Researcher: The target is NrdI, the class Ib ribonucleoside-diphosphate reductase assembly flavoprotein from Bacilli.

Target sequence: MKIAYFSVTGQTRRFIKKLALPADEVYEIDPTGTFKEFDEPFVLITPTYEDNITEPVRDFLDTGANATYLKGIVGTGNRNFAQLFIFTARDLARDYQVPIIYAFEFNGTPKDVTNFKKAVKKLESQND

Starting nanobody: EVQLVESGGGVVQPGGSLRLSCAASGFWYPIPEMYWYRQAAGIERELIASINKTWYATYVDSVKGRFTISRDNSENTMYLQMNSLRAEDTGLYYCAADTMDPRNTDPGGLYWGQGTLVTVSS

This is the structural model for those sequences.
């Protein structure tokens, strides 16, 4: 399963590094460049910020056929937001009609890395 | 250039203890994040412990309470104290470092040691 991600402060990027995946398995959404057009399934990892900060995620998903290859969303945030925890991921999951498969805080713990990998494997088995 | 060298692996009985070390060389500042991974035969490499330059440490559930990660920023050396070892802890243990070098093509863009073998057998 390929992974697309967005990172504002570097926290999401650090989580991606901890997955220790080959470079061709991951793609960082760069708001200053041309968006990659996926032609295979992927999951999205997104931090939680106001819409004007996370707008590049929507622009990426609306590029080419990316929305049709999106299979699941992972949210990172701060649980101190209570009911608003990972609201960016929730809004995207609603709008693009895909499940939220995992959530964690900041750059994730070793447990989050393990559980993320389990959630992706479960998603892959459901799409077979 | 950063070099990571692990030591301290060996053969122990269940319930025993080992202390692993990872000596990092080749830079002028405390490494932002350092990690221990382990890999059992036929299984993907697993991140088991993490420590940042201010000594905040986190673990997977399977080792929490038994393993303690620590570091000495003046020497850029990281340690893993492993207590109450079990057969399932057997594997090759790697240290890894996030040094922010964008040209690194190793897995995750991290620097990796060569690994030290831990065998827990009765």

Modeller: All structures and outcomes here are computed rather than measured, with each effect judged by comparing predicted interfaces.

Researcher: Numbering each chain sequentially, what does S to F at position 50 in the binder's CDR2 do?

Modeller: It is predicted to impair binding. S50 rests against the target's P110, and with phenylalanine no reliable binding pose emerges. There is probably too little room for a ring.

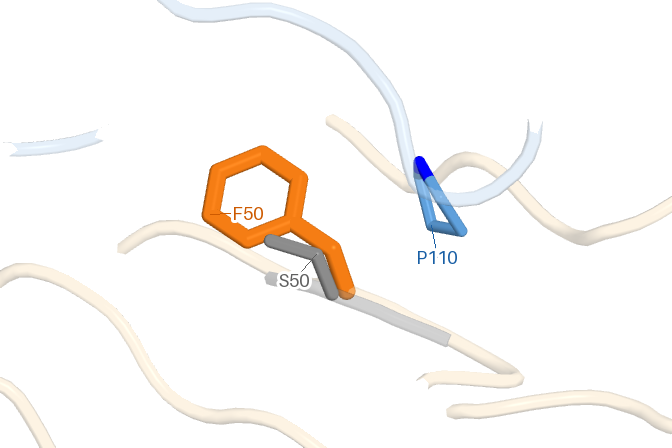
S to F at binder position 50 beside target P110, with the old side chain gray, the new one orange and the target blue. In every panel, a dashed line is a polar contact in that particular model; a bond that most other predictions lack is treated as absent in the text.

Researcher: And D to P at position 98, in CDR3?

Modeller: The modelled interface deteriorates sharply. D98 forms salt bridges with the target's R14 and K17, whereas the variant cannot be placed with confidence. Proline removes the charge and may also distort the loop.

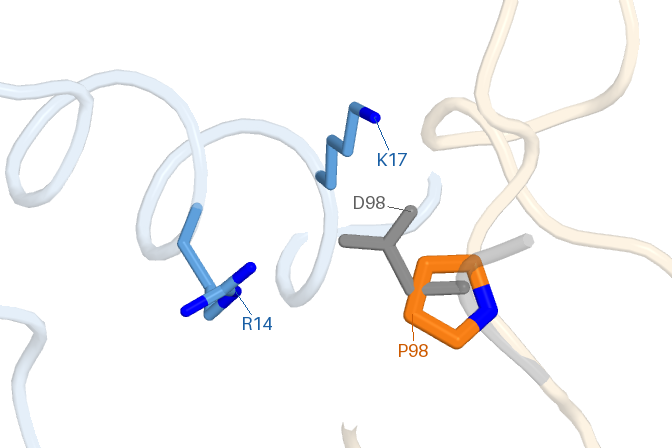
D to P at position 98, overlaid on the earlier pose, with target R14 and K17.

Researcher: What about G to W at position 108, further along CDR3?

Modeller: That design is expected to be a much weaker binder. G108 makes a backbone-to-backbone hydrogen bond with the target's L21. With tryptophan the pose becomes uncertain, perhaps because such a large ring is hard to accommodate.

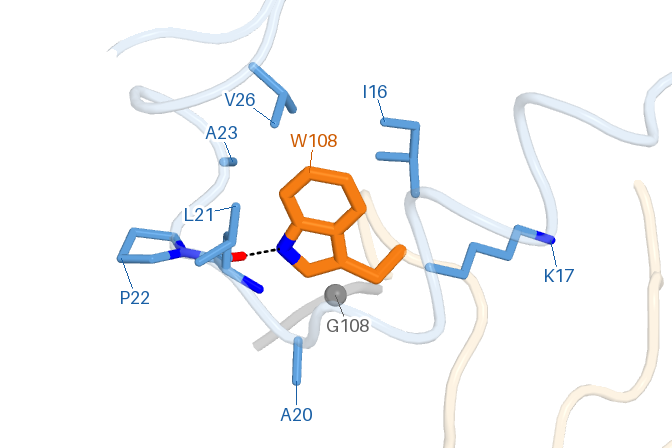
G to W at position 108, with target residues including K17, L21 and V26.

Researcher: How does E to W at position 33, in CDR1, fare?

Modeller: It is expected to hurt. E33 lies against the target's R14, and the variant has no dependable pose. An acidic side chain plausibly suits that positive neighbour better.

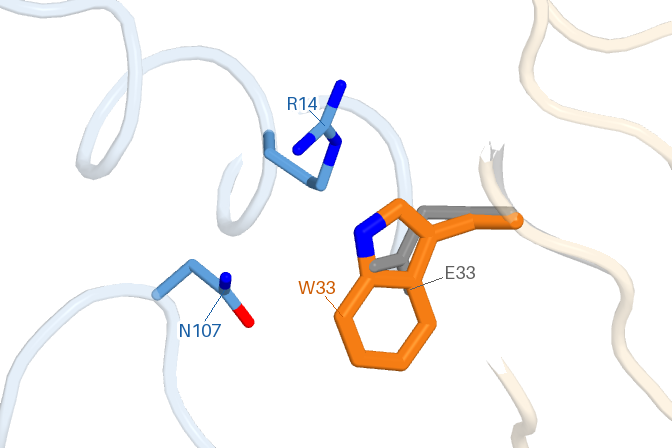
E to W at position 33, overlaid on the earlier pose, with target R14 and N107.

Researcher: And Y to L at position 35, in the same loop?

Modeller: This design is predicted to bind worse. Y35 packs against the target's K18, while leucine leaves the binder's placement in doubt. A flat ring may cover the long lysine side chain more effectively.

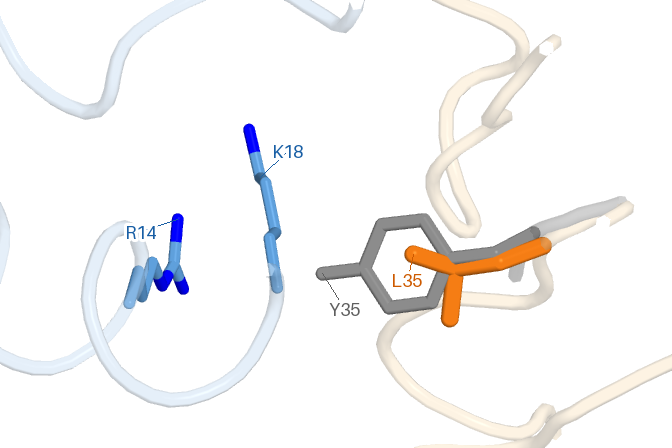
Y to L at position 35, with target R14 and K18.

Researcher: What happens with E to Y at position 33?

Modeller: The modelled interface deteriorates. No trustworthy pose shows whether tyrosine keeps glutamate's contact with the target's R14. Both aromatic replacements lose ground, suggesting that charge or a slimmer shape matters here.

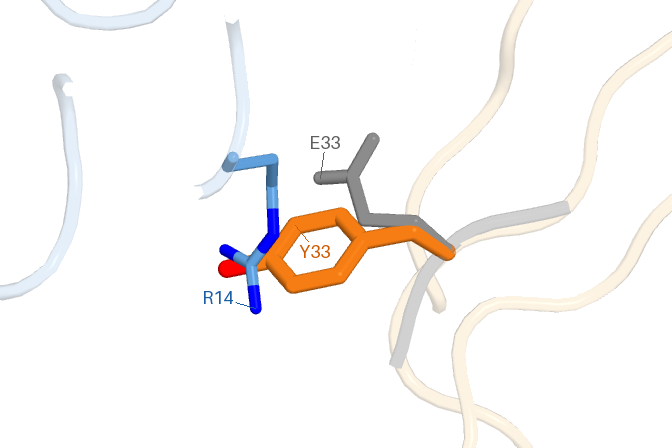
E to Y at position 33, overlaid on the earlier pose, with target R14.

Researcher: What about G to I at position 108?

Modeller: It is predicted to bind far better and becomes the current lead. In place of glycine's backbone bond to the target's L21, isoleucine packs against target V26. The binder's T58 and M100 also gain contacts with target P110 and R14, respectively. A compact hydrophobic side chain seems to fit where tryptophan does not.

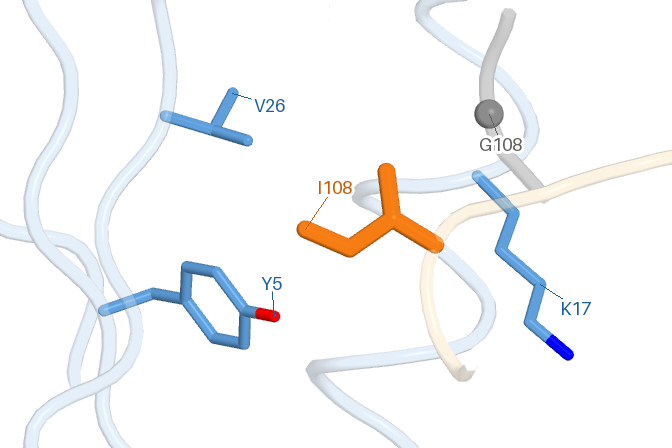
G to I at position 108, the old binder overlaid on the new pose, with target Y5, K17 and V26.

Researcher: Keeping I108, what does G to E at position 109 do?

Modeller: Predicted binding is essentially unchanged, so glycine stays. Either residue at this CDR3 position only grazes the target's K17, so the added charge apparently finds no partner. The binder's T58 loses its contact with target P110.

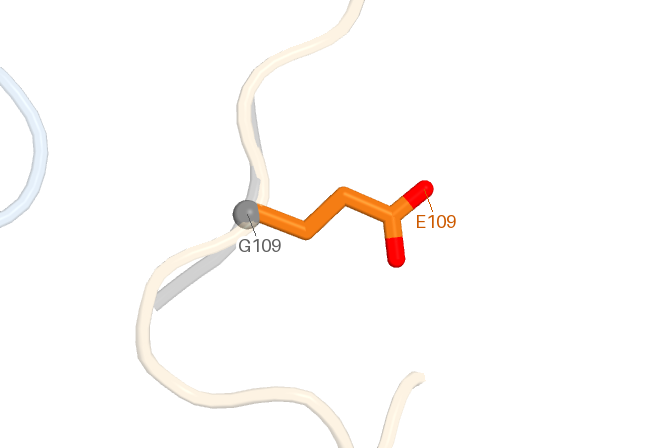
G to E at position 109, with no target residue close enough to draw.

Researcher: And K to R at position 53 with T to M at position 58, both in CDR2?

Modeller: The modelled interface holds about level, and neither is kept. Position 53 has no consistent target contact either way. Methionine touches the target's T109 as well as threonine's partner P110, but the binder's D98 and I108 stop packing against target K17 and V26. These changes may offset each other.

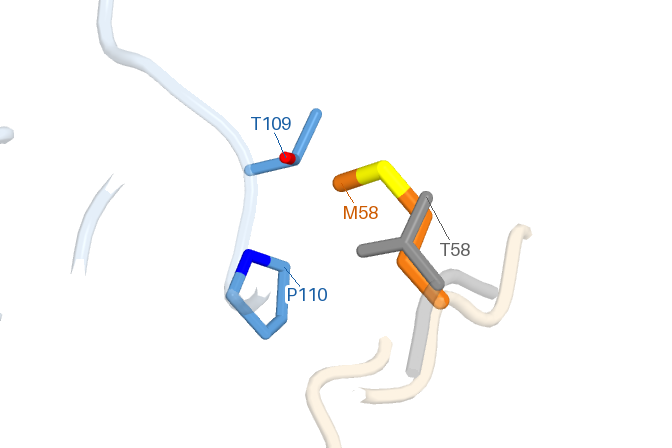
T to M at position 58, with target T109 and P110.

Researcher: How does D to P at position 98 fare in the current lead?

Modeller: It is predicted to impair binding severely. Here D98 packs against the target's K17 and forms a salt bridge with it, and proline again leaves no credible pose. The binder's I108 evidently cannot compensate.

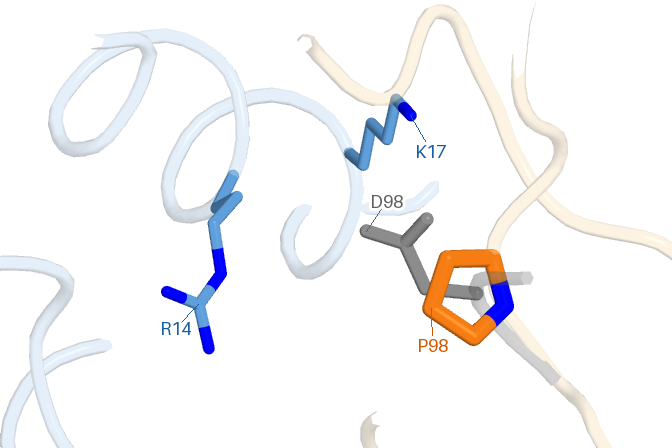
D to P at position 98, overlaid on the lead's pose, with target R14 and K17.

Researcher: What about Y to L at position 59, in CDR2?

Modeller: That design is expected to be a weaker binder. Y59 only brushes the target's P110 and K111, and leucine makes no lasting contact. The binder's D61 and D98 also lose their packing against target K111 and K17, so tyrosine may support the interface indirectly.

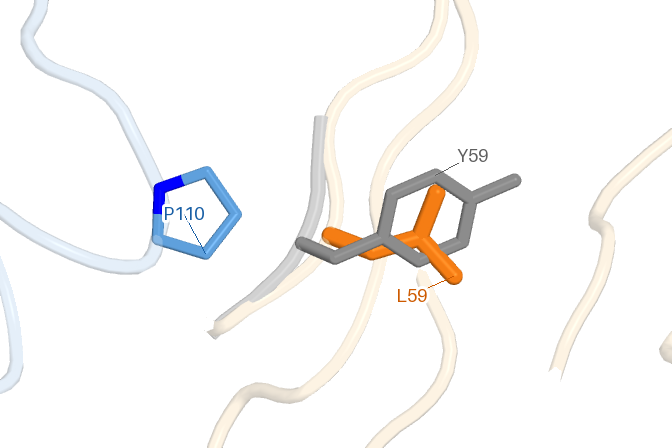
Y to L at position 59, with target P110.

Researcher: And G to E at position 109 together with L to V at position 110, in CDR3?

Modeller: The pair is expected to hurt badly. In the current lead, the binder's L110 lies against the target's K17 while G109 skims it; the variant has no convincing pose. Since the glutamate alone is neutral, suspicion falls on valine.

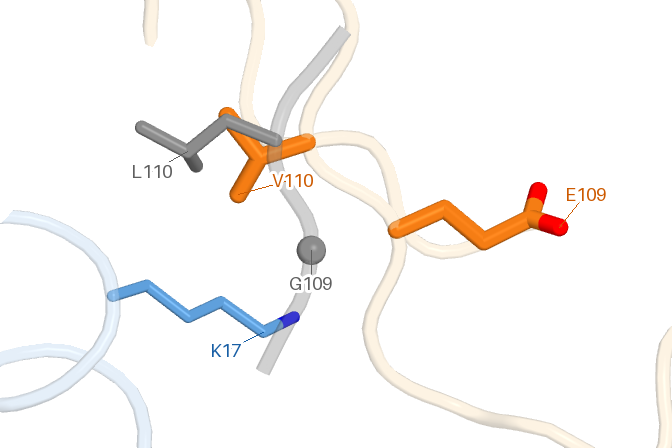
G to E at position 109 and L to V at position 110, overlaid on the lead's pose, with target K17.

Researcher: What does S to F at position 50 do in the current lead?

Modeller: The design is predicted to bind much worse. Serine only lightly touches the target's P110 here, yet phenylalanine again makes the pose unreliable. Serine's value may lie mostly in being small.

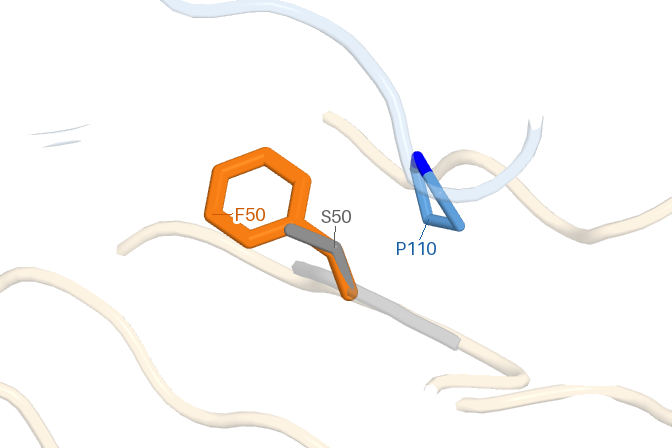
S to F at position 50, with target P110.

Researcher: How about P to Y at position 107 with I to W at position 108?

Modeller: The modelled interface deteriorates. The binder's P107 skims target R13 and K17, whereas tyrosine skims A23. Tryptophan trades isoleucine's contact with target V26 for L21 and A23. Excess bulk at 108 would fit the earlier result, but losing proline's rigidity could also contribute.

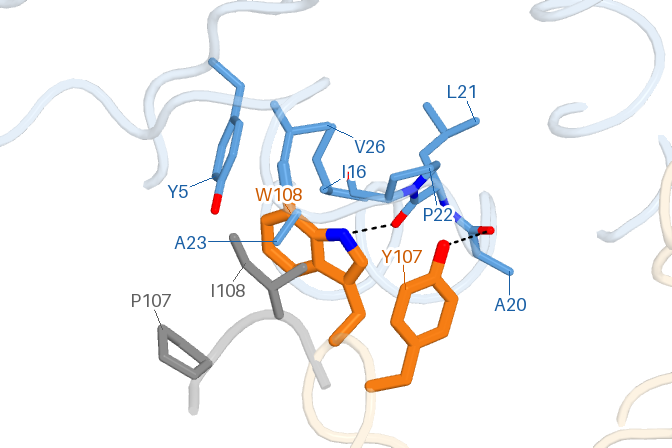
P to Y at position 107 and I to W at position 108, with target residues including L21, A23 and V26.

Researcher: And L to V at position 110 alone?

Modeller: This is expected to be a far weaker binder. Leucine's packing against the target's K17 gives way to an uncertain pose, perhaps because the shorter valine cannot reach. This replacement is enough to account for the setback when paired with E109.

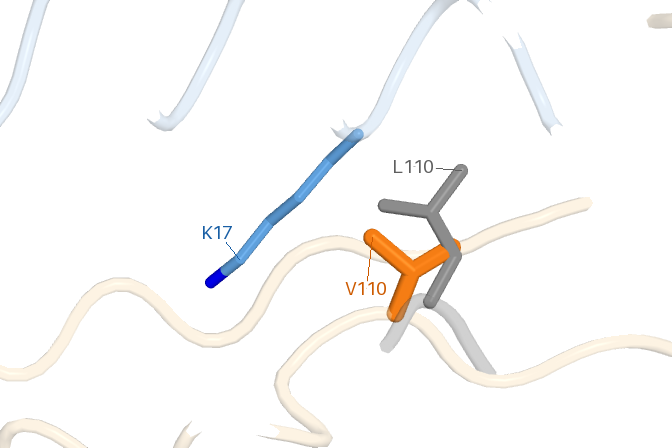
L to V at position 110, with target K17.

Researcher: What about T to D at position 58?

Modeller: It is predicted to improve binding, and D58 joins I108 in the current lead. Threonine contacts the target's P110, while aspartate sits against both T109 and P110. A short acidic side chain may suit the start of this target helix. Methionine reaches the same residues in a design with no gain, so contacts alone do not explain it.

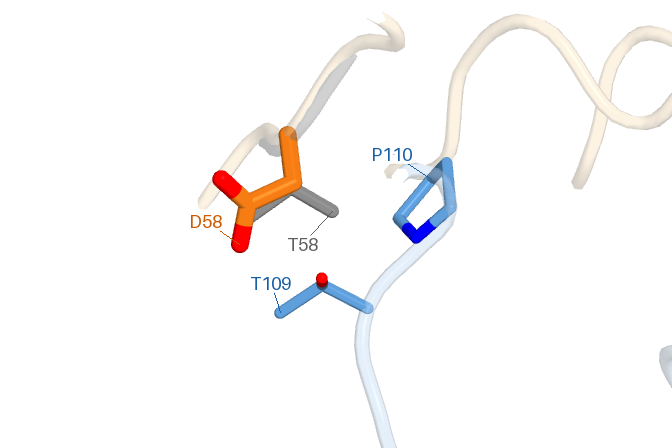
T to D at position 58, with target T109 and P110.

Researcher: From there, what does D to Y at position 58 do?

Modeller: The modelled interface deteriorates greatly. Tyrosine leaves the target's T109, packs against P110 and K111, and hydrogen-bonds to T114. The binder's D98 gains a salt bridge to target R14, but its E44 loses one to target K121. The ring may push the binder into a less favorable position.

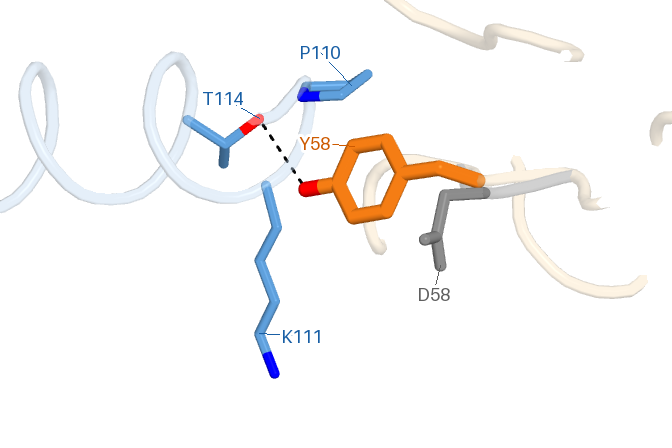
D to Y at position 58, the old binder overlaid on the new pose, with target P110, K111 and T114.

Researcher: And W to G at position 55 with M to D at position 100?

Modeller: Together they are expected to help, and both enter the current lead. Position 55, in CDR2, has no stable target contact before or after. In CDR3, aspartate replaces methionine's packing against the target's R14 with a salt bridge. That arginine also gains a contact from the binder's E33 and a salt bridge from D98. Charge pairing is a plausible cause, though neither replacement appears alone.

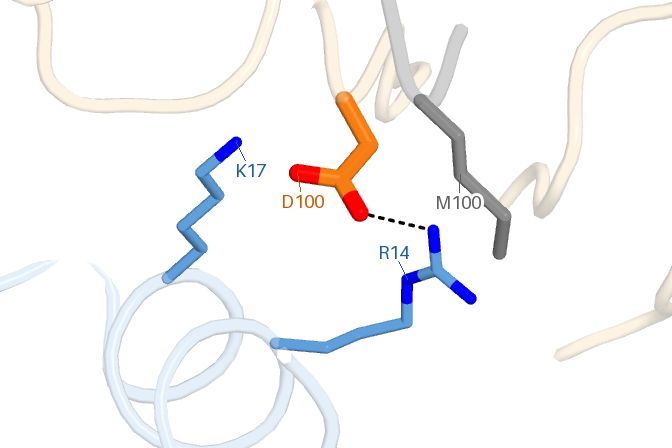
M to D at position 100, with target R14 and K17.

Researcher: Which design ranks best overall?

Modeller: The one carrying G55, D58, D100 and I108, which is predicted to bind far better than the start, with a confidently modelled interface.

Its sequence: EVQLVESGGGVVQPGGSLRLSCAASGFWYPIPEMYWYRQAAGIERELIASINKTGYADYVDSVKGRFTISRDNSENTMYLQMNSLRAEDTGLYYCAADTDDPRNTDPIGLYWGQGTLVTVSS

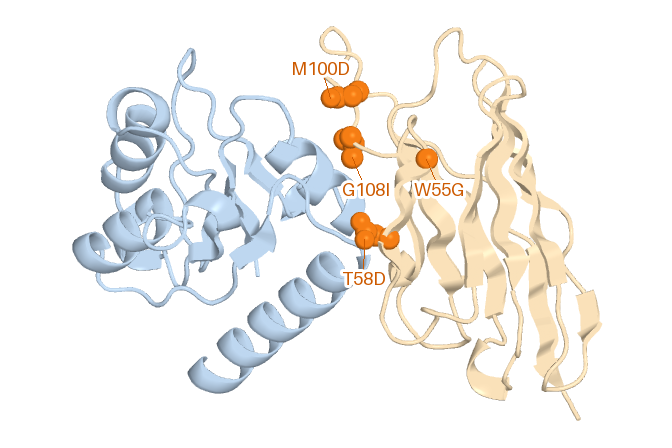
The whole final complex, with the target pale blue, the binder pale orange and side chains that differ from the start as orange spheres.

Researcher: What does this target want from a binder?

Modeller: The predictions favor acidic residues facing its basic helix. In the best design, the binder's D98 pairs with target R14 and K17, D100 with R14, and E33 with K18. Those lysines also offer packing surfaces, which favor leucine at binder position 110 and tyrosine at 35. Position 108 does best with a compact hydrophobic isoleucine, which ends up against target A23.

Around the target's P110, the predictions favor a small serine at binder position 50 and aspartate at 58, with Y59 retained. Framework residues contribute too, though none is varied: Y37 hydrogen-bonds to the backbone of target K18, L47 and V60 contact target P110, D61 pairs with target K111, and W112 meets target A20.

The predictions argue against aromatic replacements at binder positions 33, 50, 58 and 108, proline at 98, leucine at 35 or 59, and valine at 110.